User: A lysine juts from a helix of the target, among hydrophobic side chains and beside an aspartate. The protein is an acyl carrier protein from Sulfuricurvum sp., and the binder is an antibody Fv.

Target: MTKQDLITEIEDILQVDEGSLNEETALASLEDWDSLAFISIIALFDKKLSKKVSLDELKQCQSVGDIIALSGI

Starting Fv: VH: EVKLEESGAELVRPGASVTLSCAASGYTFTDYGIHWVKQPPVGGLEWIGTLLIGHRITAYNQNFKGRATLTADKSSSTAYMELRSLTSEDSAVYYCTRELYVIIGDLLILILDYWGQGTSVTVSS VL: DIQMTQSPSSLSASLGGKVTITCQSSQDIDNYLGWYQHKPGKGPRLLIHYASTRAPDIPSRFSGSGSGRDYSFSISNLEPEDTATYYCLQDDIGPPTFGAGTKLELK

Folding the sequences together gives this model.
């Protein structure tokens, strides 16, 4: 999985237009950045990246780039 | 009451394909994942793959990748597994099971909380 | 893939007694382990997840413990309905993998 692939998956989870997010996008500006999004991103990391990430780690993210950094891609 | 109702027994020839079904009821189908698990006549359980229905995310055991395809029909709340190029080693009972994540402290923990009754597949010439 | 070594393969026990079943993983699985009960003609039933947390409606006579690579599952106050095969399942990284199972028979 590439960095761009991960961004595309995050766009789908957050129900935003393809190509609308980049690493600098502030998560606080996104209406659907909530507990359901956290669960979906954790499932994505587990199933596609074989990586465990905690709720607290996601809550500390401020940008899309922070989420990508948690992935280690 | 949560139920996963699997399709009936299959007798198939080597080289053929089979599609097994898993009809879900008693919960919101798209909020959960479905896993498929193989139980051969001898040996333990082997995971085949996962479908997260709401997000259309799939993951497969490498032993079945290229031969197994997991799909679902949201309107009928039914998950499917197609298994192709069958051999005698594919003779087994196949289970579907529901996945959910539960929260323990800060962690999100996978559980397989409800299972179907199993579908027996026999591959013989 | 993470290998799960489950023991014993079978055991026999008396009603009202206690049994302990173990699973050892080939690497640290960080408590991502569940215990399942399986009876003929039915699908498996989840008993314990995250090594020690009971699933909903599971009696306290079922318990799990352990960490790292070494995990245990116990049933106390054995009842006739406990006759079944028991499996561990790891879900840390890579494909989920099962132990070979333990057949429990009550005398």
């Amino acid at each position: 999985m590439t960095k761009q692939d991960l961004i595309t998956e995050i766009e789908d989870i957050l129900q935003v237009d393809e190509g609308s997010l980049n690493e600098e996008t502030a998560l606080a500006s996104l209406e659907d950045w909530d507990s359901l999004a956290f669960i979906s991103i954790i499932a994505l990391f587990d199933k596609k990246l074989s990586k465990k990430v905690s709720l607290d780690e996601l809550k500390q993210c401020q940008s899309v780039g922070d989420i990508i950094a948690l992935s280690g891609i | 009451e949560v139920k996963l109702e699997e399709s009936g027994a299959e007798l198939v020839r080597p080289g053929a394909s089979v599609t097994l079904s898993c009809a879900a009821s008693g919960y919101t189908f798209t909020d959960y994942g479905i896993h498929w698990v193989k139980q051969p006549p001898v040996g333990g359980l082997e995971w085949i793959g996962t479908l997260l229905i709401g997000h259309r995310i799939t993951a497969y055991n490498q032993n079945f990748k290229g031969r197994a395809t997991l799909t679902a029909d949201k309107s009928s709340s039914t998950a499917y597994m197609e298994l192709r190029s069958l051999t005698s080693e594919d003779s087994a009972v196949y289970y579907c099971t529901r996945e959910l994540y539960v929260i323990i402290g800060d962690l999100l923990i996978l559980i397989l909380d409800y299972w179907g009754q199993g579908t027996s597949v026999t591959v013989s010439s | 893939d993470i290998q799960m070594t489950q023991s014993p393969s079978s055991l026999s026990a008396s009603l009202g007694g206690k049994v302990t079943i173990t699973c050892q993983s080939s690497q640290d699985i960080d408590n991502y382990l569940g215990w399942y009960q399986h009876k003929p003609g039915k699908g498996p039933r989840l008993l314990i997840h995250y090594a020690s947390t009971r699933a909903p409606d599971i009696p306290s006579r079922f318990s799990g413990s352990g960490s790292g690579r070494d995990y245990s599952f116990s049933i106390s106050n054995l009842e006739p309905e406990d006759t079944a095969t028991y499996y561990c399942l790891q879900d840390d990284i890579g494909p989920p993998t099962f132990g070979a199972g333990t057949k429990l028979e009550l005398k």

How do they meet?

Reply: Every structure and outcome here is a computational prediction, not a measurement. Numbering runs sequentially along each chain, with no antibody scheme. Binder residues are marked heavy or light; the rest are the target's.

That lysine, K47, pairs with heavy E99. CDR-H2 touches I13, S40 and K48, while CDR-H3 runs across helical I39, I42, A43 and D46 to S54, L55 and D56. The light chain meets loop residues S50 and K52. Each mutant is compared with the parent sequence, the best design so far.

User: What does heavy Y101→R + heavy D106→W do in CDR-H3?

Reply: It comes out behind in the prediction, with no reliable binding pose. In the parent, heavy Y101 rests on A43 and hydrogen-bonds to D46, while heavy D106 bonds to S54 and the backbone of L55 and D56. Either swap could disturb that polar fit.

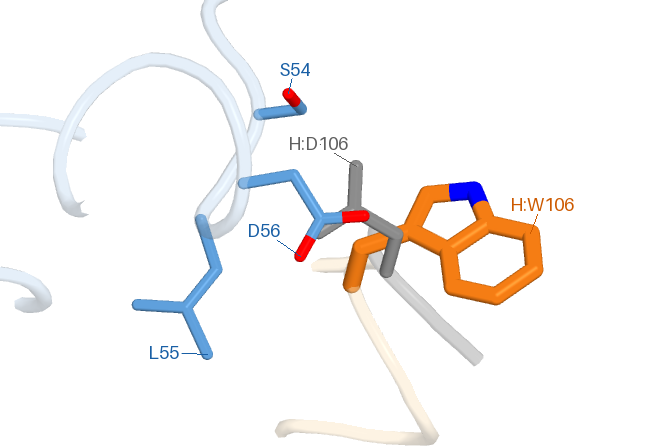
Heavy D106→W beside S54, L55 and D56, with the old side chain gray, the new one orange and target residues blue. These views use one predicted model apiece and draw its polar contacts as dashes; the description keeps to bonds found in a majority of the models.

User: And heavy I103→V, in the same loop?

Reply: The prediction comes out level. Valine is a carbon shorter but still reaches L55, so the extra carbon seems dispensable. The parent keeps isoleucine.

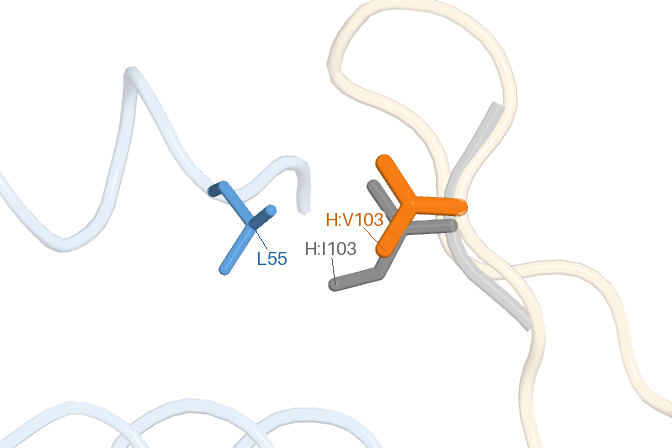
Heavy I103→V next to L55.

User: What about heavy E99→S, at the base of CDR-H3?

Reply: This mutant comes out behind, and the model cannot place it with confidence. Serine is short and neutral, so it cannot reproduce the salt bridge to K47, which probably anchors the complex.

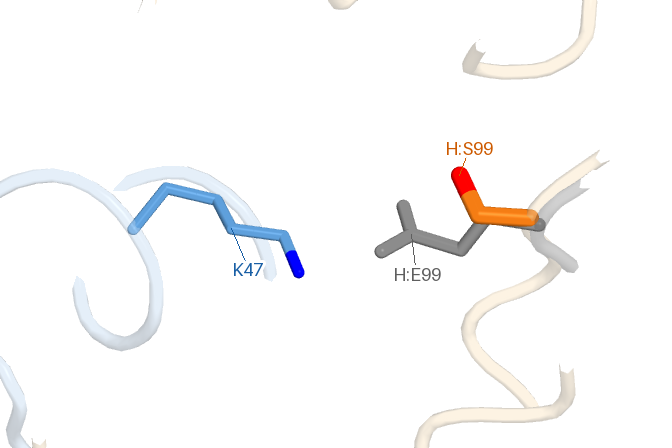
Heavy E99→S near K47, with the mutant overlaid on the parent's pose.

User: How does heavy D106→I fare?

Reply: It falls behind in the prediction, again without a dependable pose. Aspartate sits close to the like-charged D56, yet replacing it with a hydrophobic side chain does not help. Its hydrogen bonding along S54 to D56 apparently outweighs the repulsion.

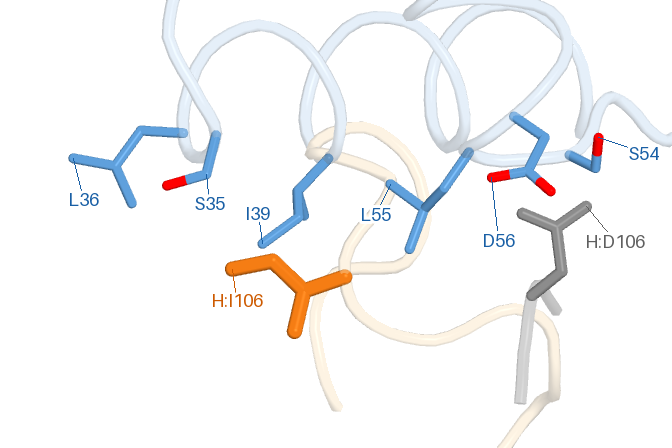
Heavy D106→I overlaid on the parent's pose, with S54, L55 and D56 among the residues drawn.

User: What happens with heavy I103→M + light I93→Q, in CDR-H3 and CDR-L3?

Reply: The pair comes out ahead in the prediction and becomes the parent sequence. Heavy M103 only grazes L55, and light Q93 only grazes S50, where the isoleucines sat more snugly. Light G94 gains a backbone hydrogen bond to S50, while light D92 loses its own to K52. CDR-L3 may settle differently, but these contacts do not clearly explain the gain.

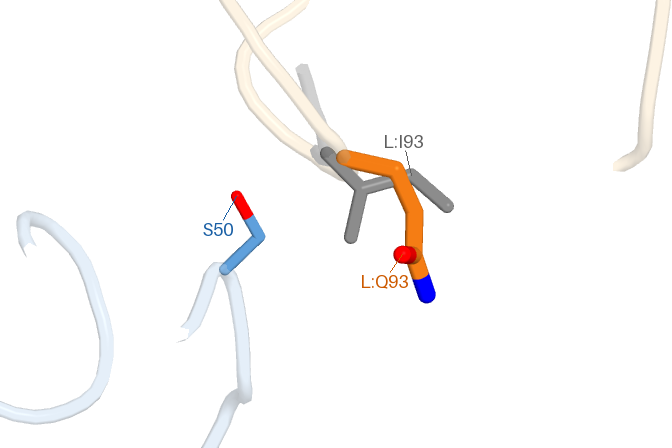
Light I93→Q beside S50.

User: And heavy L52→Y + heavy M103→I, in CDR-H2 and CDR-H3?

Reply: In the prediction, this comes out behind. Heavy L52 leans on K47, whereas the tyrosine lies against S40, and the restored heavy I103 makes no lasting contact. Neither swap can be blamed alone.

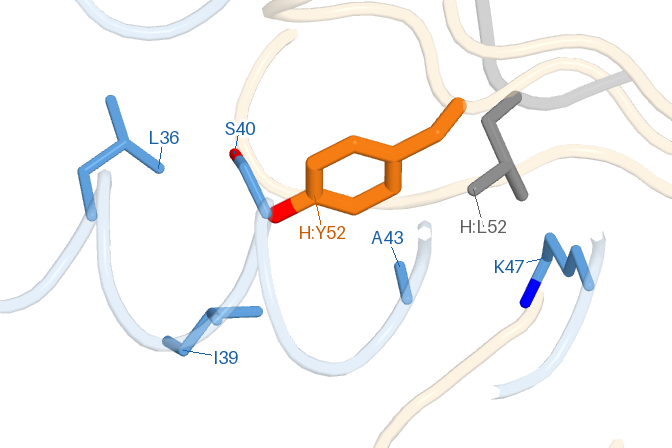
Heavy L52→Y near S40, A43 and K47.

User: What of heavy D106→N + heavy L108→R, both in CDR-H3?

Reply: The parent stays ahead in the prediction. Asparagine avoids the like charge and hydrogen-bonds to D56, but the bonds to S54 and the L55 backbone disappear. Arginine keeps the leucine's contact with I42 and forms a salt bridge with D46, but leaves I39 and approaches the positive K47. The new ion pair seems too little to repay these costs.

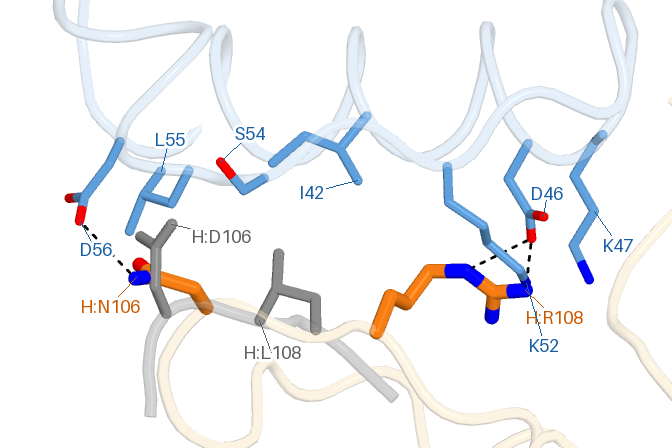
Heavy D106→N + heavy L108→R amid I42, D46, K47, S54, L55 and D56.

User: How about heavy L52→Y + heavy Y101→F + light P96→K?

Reply: That mutant comes out behind, with no trustworthy pose predicted. Heavy L52 touches K47 in the parent, while light P96, in CDR-L3, has no stable contact. Phenylalanine lacks the hydroxyl that heavy Y101 offers D46, a plausible cost, though the swaps cannot be separated.

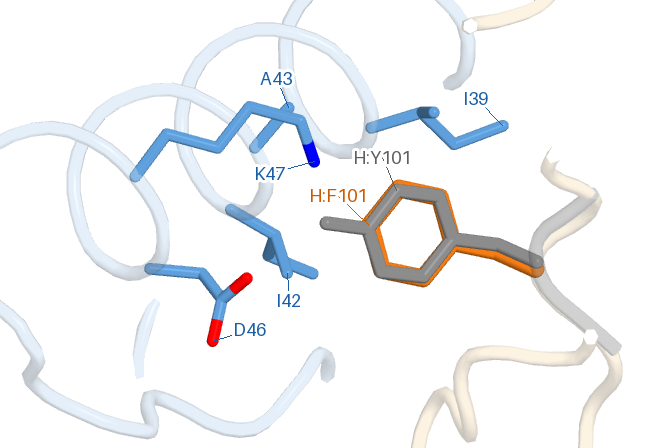
Heavy Y101→F near A43, D46 and K47.

User: And heavy D31→N + heavy L52→Y + heavy G54→L, across CDR-H1 and CDR-H2?

Reply: These come out ahead in the prediction, and all are carried forward. Heavy Y52 retains the leucine's contact with K47, extends over A43 and hydrogen-bonds to S40. Heavy L54 reaches L36, which glycine did not, while position 31 stays off the target. Heavy T50 also gains a hydrogen bond to K47, and heavy H55 to D12. Fuller coverage of the helix probably helps, but tyrosine also appears in losing mutants, so the credit belongs to the combination.

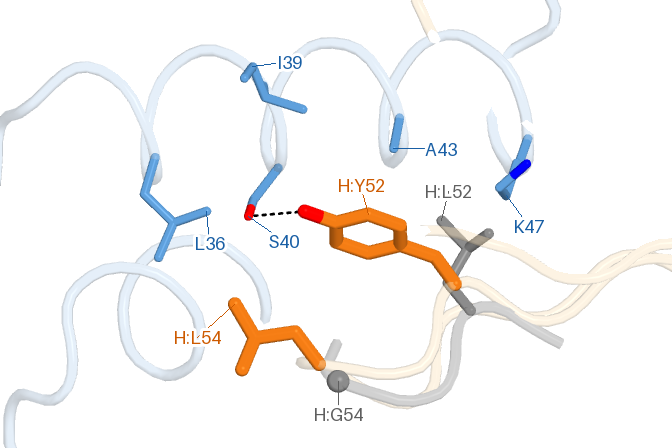
Heavy L52→Y + heavy G54→L facing L36, S40, A43 and K47.

User: What does light P96→K do by itself?

Reply: It moves ahead in the prediction and joins the parent sequence. Neither proline nor lysine steadily touches the target, so the effect looks indirect, perhaps through loop shape or charge. Light D91 gains a salt bridge with K52, though it also nears the negative D46, and heavy D106 settles against S54. Light G94 loses its bond to S50.

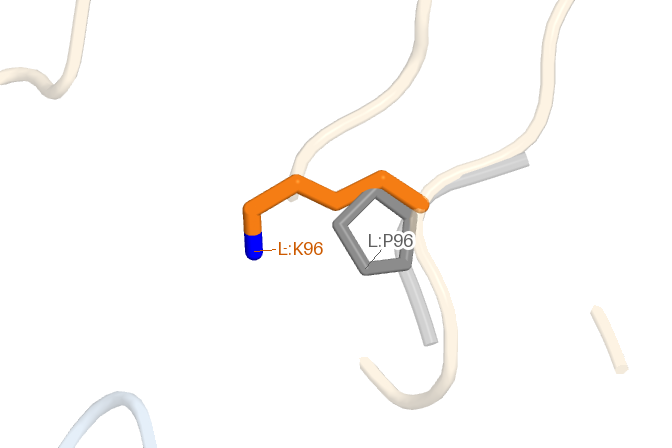
Light P96→K, with no target residue near enough to draw.

User: And light Y32→G + light D91→E, in CDR-L1 and CDR-L3?

Reply: This comes out far behind in the prediction. Both original residues hold K52, the tyrosine by lying against it and the aspartate through a salt bridge and a backbone hydrogen bond. Neither replacement maintains contact, and heavy D106 loses its backbone bond with L55. Light K96 now pairs with D46, but that apparently cannot offset releasing K52.

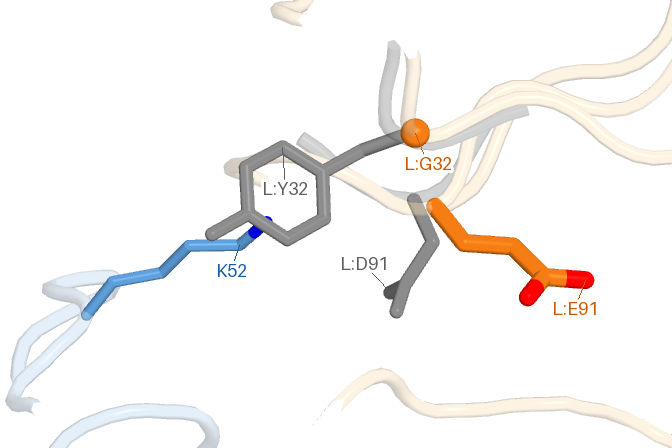
Light Y32→G + light D91→E around K52.

User: What follows from heavy M103→I + heavy L110→F, in CDR-H3?

Reply: The mutant comes out ahead in the prediction and takes over as parent. Heavy L110 only brushes D46 and K47, whereas phenylalanine lies across I42, A43 and D46. Heavy Y101 shifts from I42 and A43 to I39, heavy L108 also meets I39, and heavy L107 reaches S54. Position 103 touches L55 either way. The broad ring is the likelier contributor, though it is not tested alone.

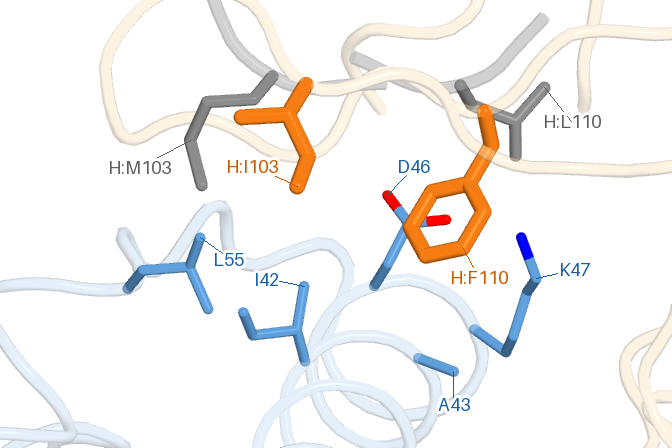
Heavy M103→I + heavy L110→F with I42, A43, D46, K47 and L55.

User: And heavy L112→M, further along that loop?

Reply: It comes out even in the prediction, so leucine stays. Neither side chain engages the target, and K47 merely trades contact with heavy I57 for heavy Y52.

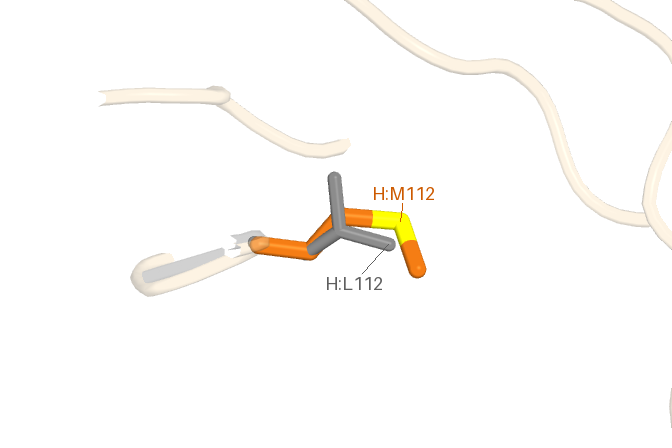
Heavy L112→M, with no target residue in drawing range.

User: What about light D30→S + light R54→L, in CDR-L1 and CDR-L2?

Reply: The prediction puts it neither ahead nor behind, and the parent stands. Both positions lack steady target contact before and after, which may be why removing their charges matters little.

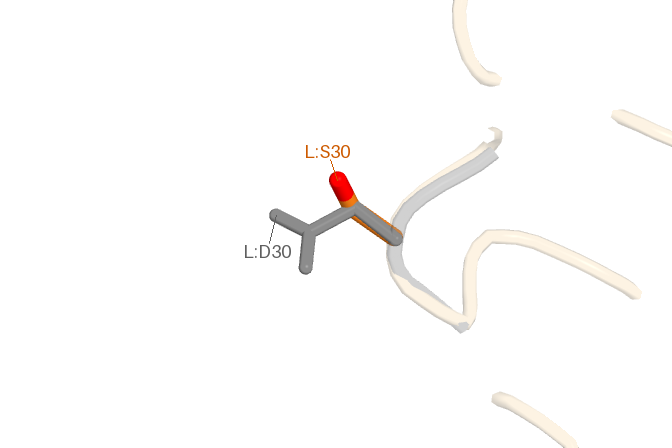
Light D30→S, with no target residue close enough to show.

User: How does heavy I57→L + heavy L108→F + light D91→E turn out?

Reply: It comes out behind in the prediction. Heavy L57, in CDR-H2, adds A43 to its contacts with L44, K47 and K48. Heavy F108 touches I39, I42 and L55, as leucine does. Light E91 keeps the backbone bond to K52 and escapes the like charge of D46. However, heavy Y52 loses its bond to S40, heavy H55 its bond to D12, and heavy I103 its contact with L55. The cost seems to fall on neighbouring residues.

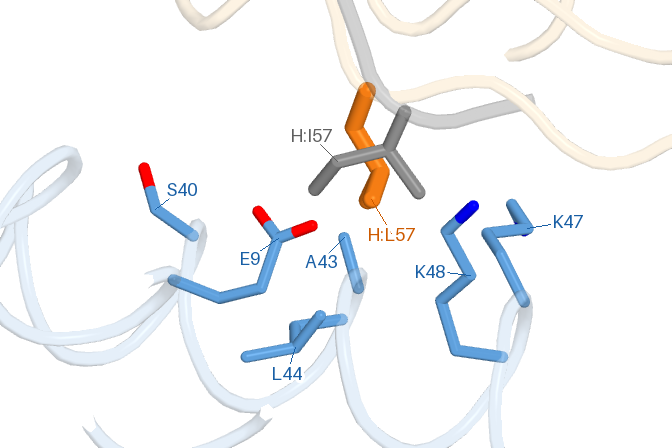
Heavy I57→L beside A43, L44, K47 and K48.

User: And heavy L108→F + light D91→I?

Reply: Here the prediction leaves the mutant behind. Phenylalanine reaches no new residue, and light I91 preserves the backbone bond to K52. Heavy L54 leaves L36, heavy E99 nears the like-charged D46, and heavy I103 again loses L55. The ring may crowd the loop, but both mutants carrying it also replace light D91, so the cause remains open.

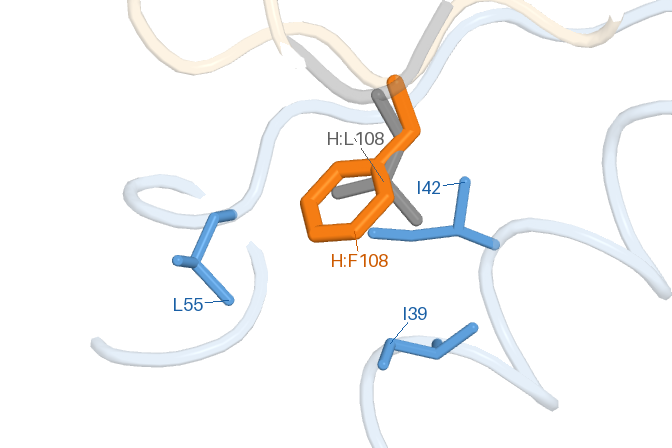
Heavy L108→F against I39, I42 and L55.

User: What does heavy H55→F + heavy D106→E do?

Reply: It comes out behind in the prediction. Histidine hydrogen-bonds to D12 and S40 and touches I13; phenylalanine cannot make those bonds and rests on S40 and A43 instead. Heavy Y52 and heavy L54 also lose S40 and L36, respectively. The longer glutamate keeps the backbone bond with L55 and the like charge near D56, but loses S54. Both swaps sacrifice polar contacts, and either could be responsible.

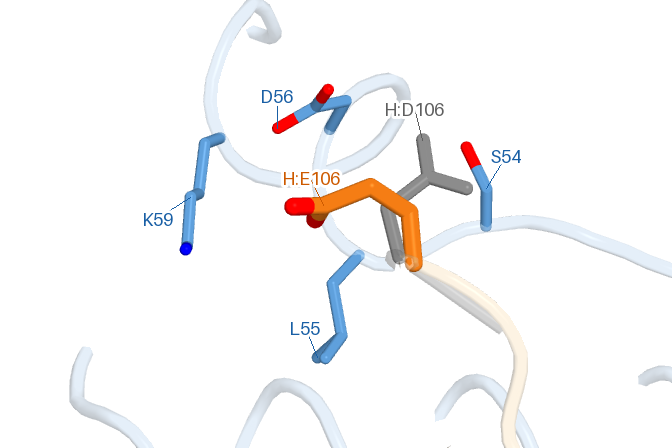
Heavy D106→E alongside S54, L55 and D56.

User: Which design is best overall?

Reply: The one carrying heavy D31→N + heavy L52→Y + heavy G54→L + heavy L110→F + light I93→Q + light P96→K, with heavy I103 restored. It comes out far ahead of the start in the prediction, with a confidently modelled interface.

Final Fv: VH: EVKLEESGAELVRPGASVTLSCAASGYTFTNYGIHWVKQPPVGGLEWIGTLYILHRITAYNQNFKGRATLTADKSSSTAYMELRSLTSEDSAVYYCTRELYVIIGDLLIFILDYWGQGTSVTVSS VL: DIQMTQSPSSLSASLGGKVTITCQSSQDIDNYLGWYQHKPGKGPRLLIHYASTRAPDIPSRFSGSGSGRDYSFSISNLEPEDTATYYCLQDDQGPKTFGAGTKLELK

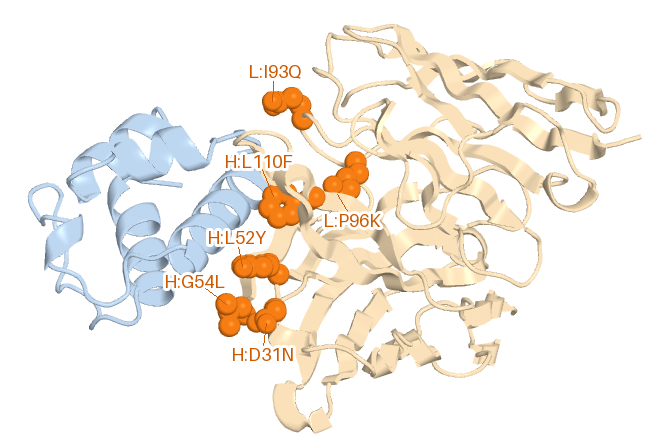
The final complex, with the target pale blue, the binder pale orange and side chains that differ from the start as orange spheres.

User: What does this target want from a binder?

Reply: The predictions favor a glutamate at heavy 99 to pair with K47, and an aspartate at heavy 106 to fit along S54 to D56. A single swap at either position is enough to lose a confident pose.

With less certainty, since the evidence comes from combined swaps, they favor hydrophobic cover for the helix: heavy L54 on L36, heavy I57 on L44, heavy Y101 and heavy L108 on I39, and heavy F110 over I42 and A43. Heavy Y52 and heavy H55 supply hydrogen bonds around S40 and D12, while light Y32 and light D91 hold K52. Lysine at light 96 appears to help indirectly, and heavy 103 tolerates modest hydrophobic variation beside L55.

The predictions argue against stripping away the partners of K47 or K52, and against trading established hydrogen bonds for bulk. Relieving a like-charge contact or adding a salt bridge to D46 is not enough when the surrounding fit suffers.